# Mutating a minibinder against a bacterial STAS domain-containing protein

Target, a bacterial STAS domain-containing protein: MSDFNVEIIQTGKVTVVRTQGYLDDIGGKVFREKCLEIIGKGQFYFVFNLEKTPVINSTGLSTLLDIMVQIIDYNEGEVAITGLSKLTQTALQMTGVMTLCEAYPTEDEAVAAIAEAAG

Starting minibinder: SENEELEEEERMLQRVIRFVRRKIKKVNKQMQEVAKRGDGEEDEEELEELQEQHKQLNMLLAFLVIFLIILARMRQ

Predicted starting complex, target first:
Amino acid sequence: MSDFNVEIIQTGKVTVVRTQGYLDDIGGKVFREKCLEIIGKGQFYFVFNLEKTPVINSTGLSTLLDIMVQIIDYNEGEVAITGLSKLTQTALQMTGVMTLCEAYPTEDEAVAAIAEAAG
Amino acid sequence: SENEELEEEERMLQRVIRFVRRKIKKVNKQMQEVAKRGDGEEDEEELEELQEQHKQLNMLLAFLVIFLIILARMRQ
């Protein structure tokens, strides 16, 4: 598969993770390692921008959900998602995944919402 | 080619399932509290929102449990 990459942008208390490539078993491992590193530094307010991640398979979804649990439940943080295609957003809504976080149309809106949550 | 990766995914799913079950229990308690208050239109709207959240969380739980069963069979 093609390379999976993340770009990390820190804006105040908010950490924006922009992914590129497929969120599958390989990309999921990279995604998990980077997110756990950020969590380990005490950052618990995330925006996941999936605009350049057109595919999420079942393994990638498991990894994404587990990271969200570690942020929200274990560390009392918050997660917003942006950059979902209509197809991906519909699939996530039909499975009930969107009960765990909010999706926003733009990264700026997601960052604003998470910044407000962080205080 | 590795049972270790399947085992890791199962552990991730199990953590998510436990979290979702806790959220369902919390929502159930909130629905019970709102129902006891019965204070008019705002409480009815809050209850409807909690009921929708409860439905969505149970859909997610069902999806995750089915997925876990599939992964467990792949390891056998």
């Amino acid at each position: 598969m093609s390379d999976f990459n993340v770009e990390i942008i820190q804006t105040g208390k908010v950490t924006v993770v922009r992914t590129q490539g497929y969120l599958d078993d390989i990309g999921g491992k990279v995604f998990r390692e980077k997110c756990l590193e950020i969590i380990g530094k005490g950052q618990f307010y995330f925006v996941f921008n999936l605009e350049k991640t057109p595919v999420i398979n079942s393994t990638g979804l498991s990894t994404l959900l587990d990271i969200m649990v570690q942020i929200i439940d274990y560390n009392e943080g918050e997660v917003a998602i942006t950059g979902l295609s209509k197809l991906t957003q519909t699939a996530l809504q039909m499975t009930g995944v969107m009960t765990l976080c909010e999706a926003y149309p733009t990264e700026d809106e997601a960052v604003a919402a998470i910044a407000e949550a962080a205080g | 080619s590795e049972n270790e990766e399947l085992e890791e995914e199962e552990r991730m799913l199990q953590r998510v399932i436990r979290f979702v079950r806790r959220k369902i229990k919390k929502v159930n308690k909130q629905m019970q509290e709102v129902a006891k208050r019965g204070d008019g239109e705002e409480d009815e709207e809050e209850l409807e929102e909690l009921q929708e959240q409860h439905k969505q969380l149970n859909m997610l739980l069902a999806f995750l449990v089915i997925f876990l069963i599939i992964l467990a069979r792949m390891r056998q």

All complexes described here are computed models, and every binding outcome is a prediction drawn from them rather than a measurement.

Design 1. The mutation R15E, in helix 1 of the binder, reduces predicted binding relative to the starting sequence, which is the reference. R15 forms a salt bridge with target D66, although it also lies near the positive charge of target R32. Glutamate gives up that bridge and hydrogen bonds to target Y74 instead, while binder M12 loses its contact with target T63. Pairing with D66 appears to be worth more than relieving the repulsion from R32, and the new acid may itself be repelled by D66.

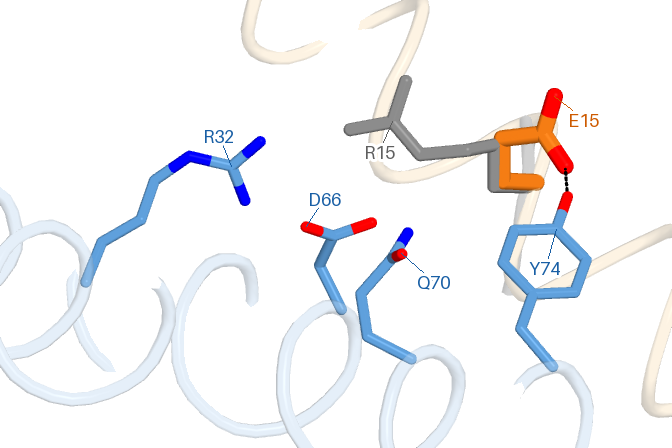
R15E near target R32, D66, Q70 and Y74, with the old side chain in gray, the new one in orange and target residues in blue. These views use one predicted model apiece and draw its polar contacts as dashes; a bond that most other predictions lack is treated as absent in the text.

Design 2. With E5M in helix 1 and L60Y in helix 2, the modelled interface deteriorates sharply. The binder has no reliable placement, so the new contacts cannot be read. In the reference, E5 makes a salt bridge with target K29, and L60 rests against target G96, V97 and L100 while its backbone hydrogen bonds to that of target T95. Methionine cannot keep the charge pair, and tyrosine may be too bulky for a site so close to the target backbone. Either could be responsible.

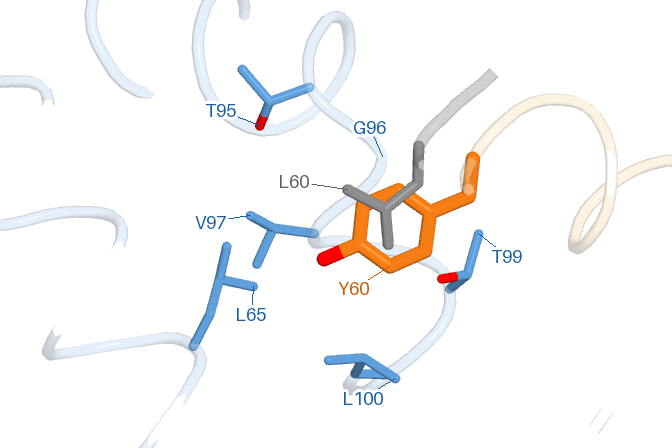
L60Y beside target L65, T95, G96, V97, T99 and L100.

Design 3. L57M and F67H, both in helix 2, are together predicted to strengthen binding. M57 lies against target T99 as the leucine did. H67 keeps the phenylalanine's contact with target S58 and adds a hydrogen bond to target S62. Elsewhere, binder L60 exchanges its backbone hydrogen bond to target T95 for a packing contact, and binder K23 leaves target L100. A polar ring plausibly suits these serines better than a purely hydrophobic one, though the two mutations are not tested separately. Both are kept, and this design becomes the reference.

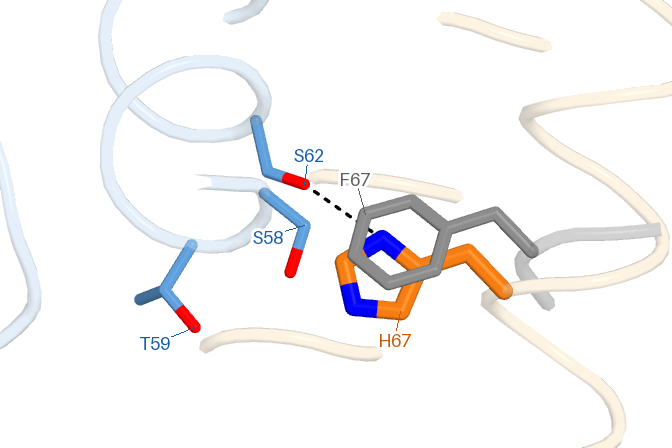
F67H with target S58, T59 and S62.

Design 4. The calculation disfavors the helix 1 pair E9S and M12Y. Serine still touches target T59 but lacks the hydrogen bond that E9 makes to it. Y12 retains the methionine's contacts with target R32, T63 and D66, extends to target S62 and hydrogen bonds to R32. These local gains come with losses: binder E8 no longer bridges to R32, and binder M57 and L60 lose their packing against target T99 and T95, respectively. The larger ring may unsettle the fit, or the serine may simply be too short. The reference stays.

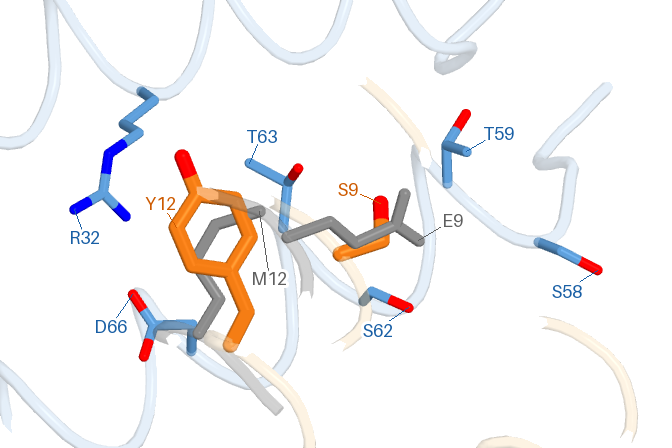
M12Y and E9S among target R32, S58, T59, S62, T63 and D66.

Design 5. M12Q on its own is predicted to weaken binding. Glutamine remains against target R32 and D66 but loses the contact that methionine has with target T63. The two side chains are similar in length, so the result suggests that this position benefits from a flexible, nonpolar group, which can cover the threonine and the carbon portions of the charged residues around it.

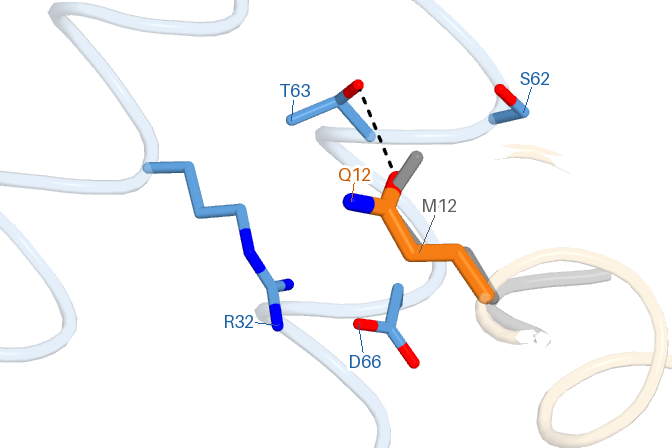
M12Q with target R32, S62, T63 and D66.

Design 6. Predicted binding is greatly reduced by F19L in helix 1 combined with M59R in helix 2. In the reference, F19 spans target V69, D73 and L100. Leucine keeps V69 and D73 but falls short of L100, which binder K23 now touches. R59 lies against target M94, whereas M59 only grazes M94 and T95, and binder M12 loses contact with target R32. Less hydrophobic cover at 19 and a charge beside a nonpolar target residue are both plausible costs, but these modest contact changes do not fully explain so large a drop.

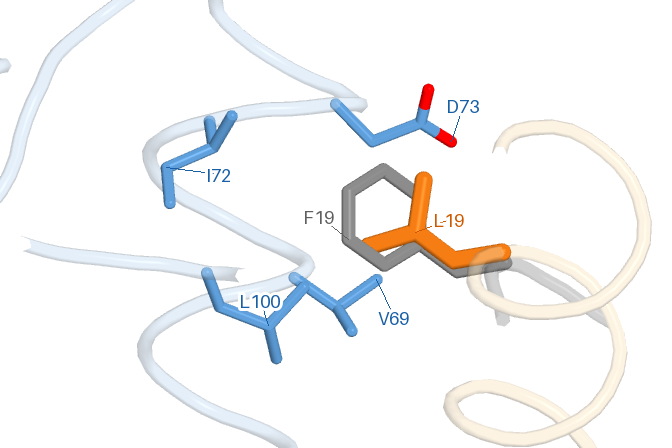
F19L facing target V69, I72, D73 and L100.

Design 7. E8D and F19Q, both in helix 1, are strongly disfavored by the calculation. No dependable bound arrangement emerges. Aspartate keeps the charge of E8 but is one carbon shorter, which may put the salt bridge with target R32 out of reach. Glutamine replaces the ring that covers target V69 and L100 with a polar amide. Together with design 6, this is consistent with a need for a large hydrophobic residue at 19, although a second mutation is present in each case.

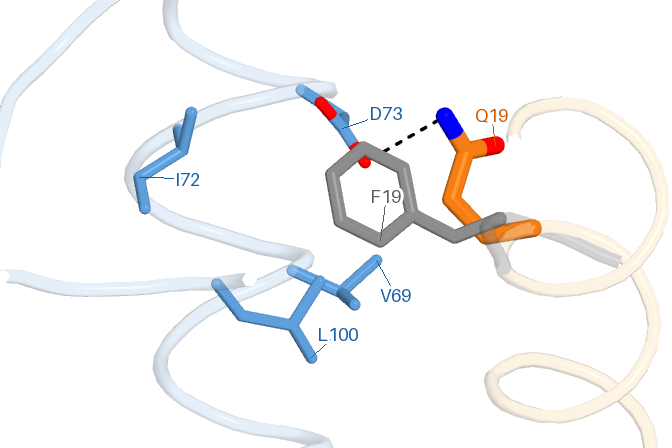
F19Q near target V69, I72, D73 and L100.

Design 8. The modelled interface improves with F63Y, a single mutation in helix 2. The tyrosine ring sits against target L61 just as the phenylalanine does, and binder L60 recovers its backbone hydrogen bond to target T95. The added hydroxyl makes no evident hydrogen bond with the target, so the benefit may be indirect, through a small adjustment in how helix 2 is seated. Y63 joins M57 and H67 in the new reference.

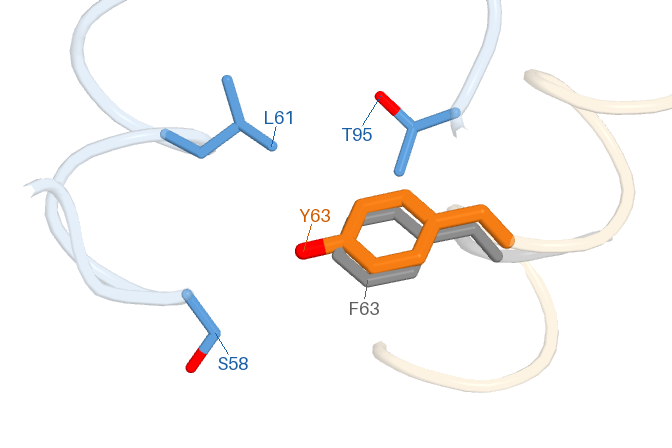
F63Y with target S58, L61 and T95.

Design 9. L13K together with R15E, both in helix 1, is predicted to weaken binding severely. The model cannot settle on a position for the binder. In the reference, L13 touches target S62, and R15 bridges to target D66 and leans against target Y74. R15E is already unfavorable alone in design 1, but less so. The lysine may add to the penalty by bringing a long, charged side chain into a spot that a nonpolar one occupied.

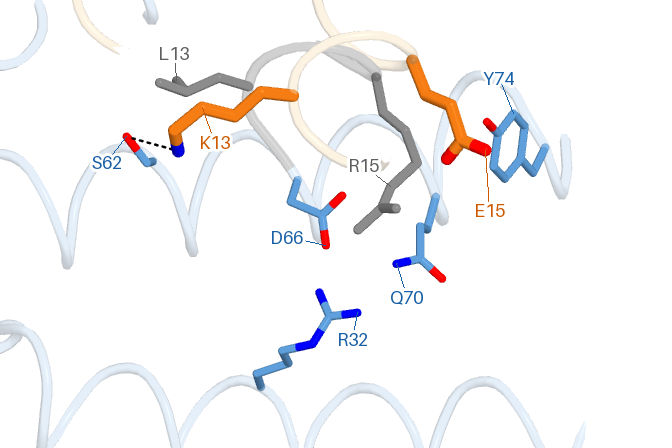
R15E and L13K near target R32, S62, D66, Q70 and Y74.

Design 10. R15F alone greatly reduces predicted binding. The complex is too uncertain to assign contacts to the phenylalanine. An aromatic ring could in principle lie against target Y74, and it removes the like-charge encounter with target R32, but it cannot form a salt bridge with target D66. Both replacements tried at 15 sacrifice that bridge and both are disfavored, which points to the arginine's positive charge as the useful feature.

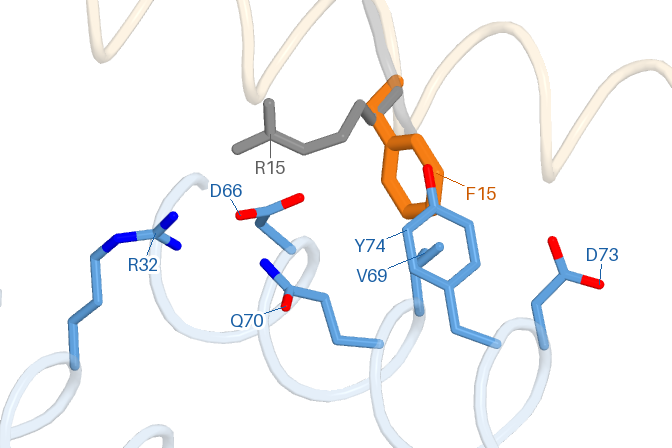
R15F laid onto the pose of the reference, with target R32, D66, V69, Q70, D73 and Y74.

Design 11. The calculation strongly disfavors E5L in helix 1 with L60V in helix 2. The binder's placement is again unresolved. Leucine at 5 cannot pair with the charge of target K29. Valine is shorter than L60 and less comfortable in a helix, so it may fill the site at target T95, G96, V97 and L100 poorly. Design 2 alters the same two positions with a similar result, leaving their separate roles unclear.

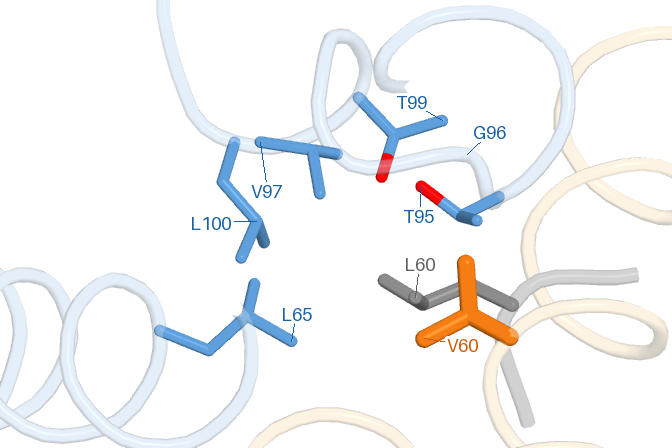
L60V beside target L65, T95, G96, V97, T99 and L100.

Design 12. With E5Y and V16K in helix 1, the modelled interface deteriorates markedly. There is no trustworthy complex to inspect. V16 in the reference nestles among target L65, D66 and V69. A lysine might seem a partner for D66, but it would also have to fit a long, charged side chain against two hydrophobic residues. Tyrosine at 5 removes the salt bridge with target K29 at the same time, so the loss cannot be assigned to V16K alone.

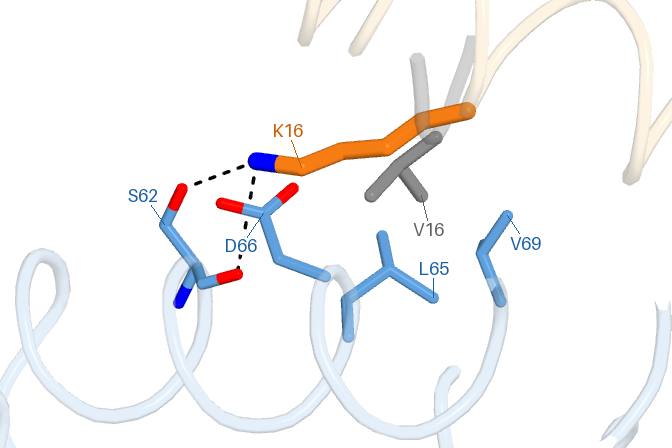
V16K among target S62, L65, D66 and V69.

Design 13. The neighboring helix 1 mutations E8I and E9D lead to a large fall in predicted binding. I8 only brushes target R32, with which E8 forms a salt bridge. D9 has no lasting contact with the target, whereas E9 in this reference touches and hydrogen bonds to both target T59 and S62. Binder E5 also loses its packing against target K29, and binder L60 its backbone hydrogen bond to target T95. Since aspartate retains the charge yet loses the contacts, reach appears to matter at position 9.

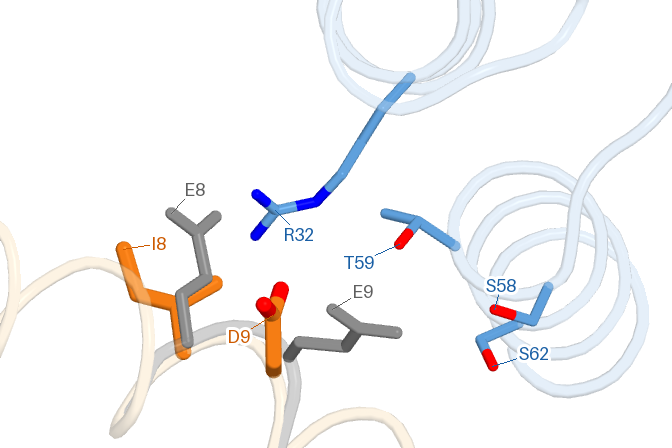
E9D and E8I with target R32, S58, T59 and S62.

Design 14. E9D paired with R15E, both in helix 1, is predicted to weaken binding substantially. No well-defined binding mode is found. Earlier models suggest why: D9 fails to reach target T59 and S62 in design 13, and E15 forfeits the bridge to target D66 in design 1. Removing both sets of polar interactions probably leaves this helix poorly anchored.

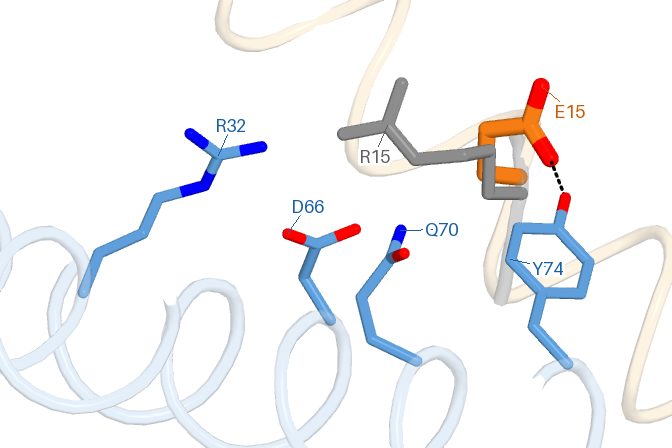
R15E near target R32, D66, Q70 and Y74.

Design 15. Predicted binding is much reduced for E9I in helix 1 with L60A in helix 2. The model gives no credible docked position. The isoleucine side chain cannot hydrogen bond to target T59 or S62, and alanine would leave most of the leucine's space beside target V97 and L100 empty. Larger and smaller residues at 60 have now all been disfavored, though always alongside the loss of a helix 1 glutamate.

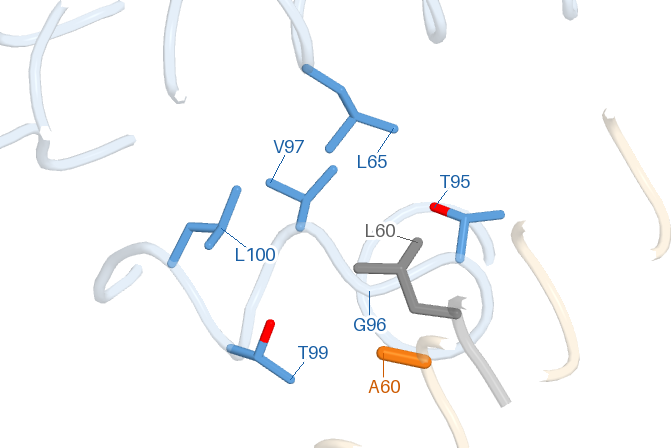
L60A beside target L65, T95, G96, V97, T99 and L100.

Design 16. M12Q and M31I, both in helix 1, are disfavored by the calculation. Here Q12 hydrogen bonds to target T63 and stays against target D66, but it loses the methionine's packing with T63 and target R32. Neither residue at binder position 31 has a persistent target contact. The outcome matches that of M12Q alone in design 5, suggesting that a new hydrogen bond does not make up for the lost nonpolar contact.

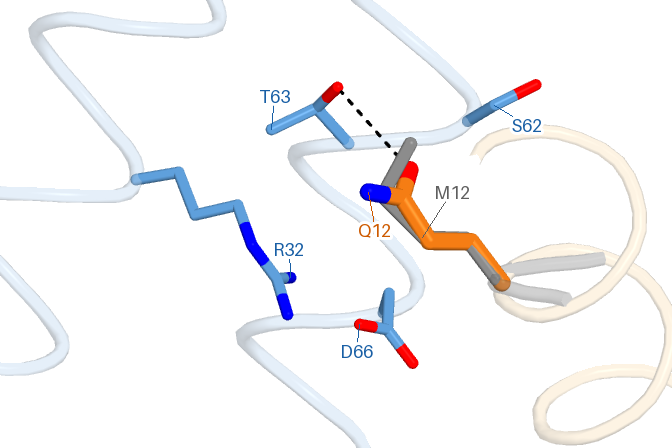
M12Q with target R32, S62, T63 and D66.

Design 17. L13V in helix 1 with H67R in helix 2 improves predicted binding. The smaller V13 keeps only a faint contact with target S62. R67 stays against target S58 and hydrogen bonds to target T59, in place of the histidine's bond to S62. The long, flexible arginine may reach this hydroxyl-rich patch with better geometry, and valine may leave more room there, but the contacts do not show which mutation matters more. Both are carried into the reference.

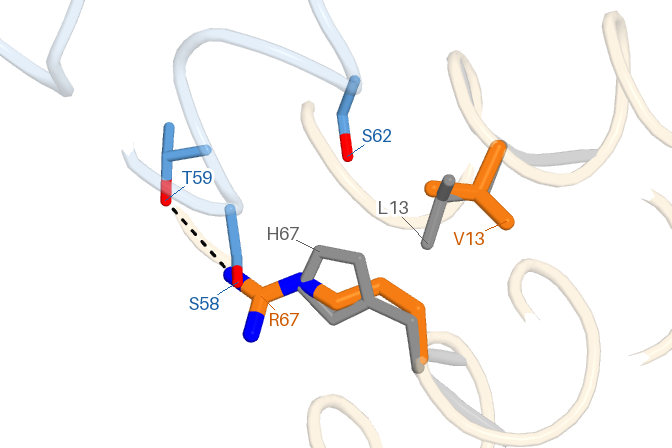
H67R and L13V with target S58, T59 and S62.

Design 17 is the best overall. It differs from the start by L13V, L57M, F63Y and F67R, has a confidently modelled interface and is predicted to bind much more strongly.

Final minibinder: SENEELEEEERMVQRVIRFVRRKIKKVNKQMQEVAKRGDGEEDEEELEELQEQHKQMNMLLAYLVIRLIILARMRQ

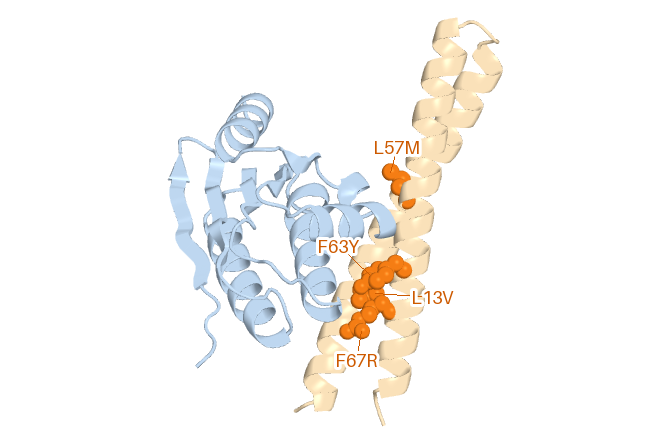
The whole final complex, with the target in pale blue, the binder in pale orange and the side chains that differ from the start as orange spheres.

The predictions favor a binder that covers this target's hydrophobic residues and meets the surrounding polar groups with long, complementary side chains. On binder helix 1, that means glutamates at 5 and 8 for target K29 and R32, and a glutamate at 9 to reach target T59 and S62. Arginine at 15 pairs with target D66, and the untested R22 pairs with target D73. Among these, flexible M12 covers target R32, T63 and D66, compact V16 meets target L65 and V69, and aromatic F19 spans target V69 to L100.

On binder helix 2, the favored arrangement has leucine at 60 against target G96, V97 and L100, tyrosine at 63 against target L61 and T95, and methionine at 57 beside target T99. Position 67 appears to suit a hydrogen-bonding side chain near target S58, T59 and S62, with arginine in the best design.

The calculation disfavors replacing R15 with an acidic or aromatic residue and making position 12 polar. On the less direct evidence of paired mutations, it also argues against shortening or neutralizing the glutamates at 5, 8 and 9, placing lysine at 13 or 16 or arginine at 59, giving up the ring at 19, and resizing L60.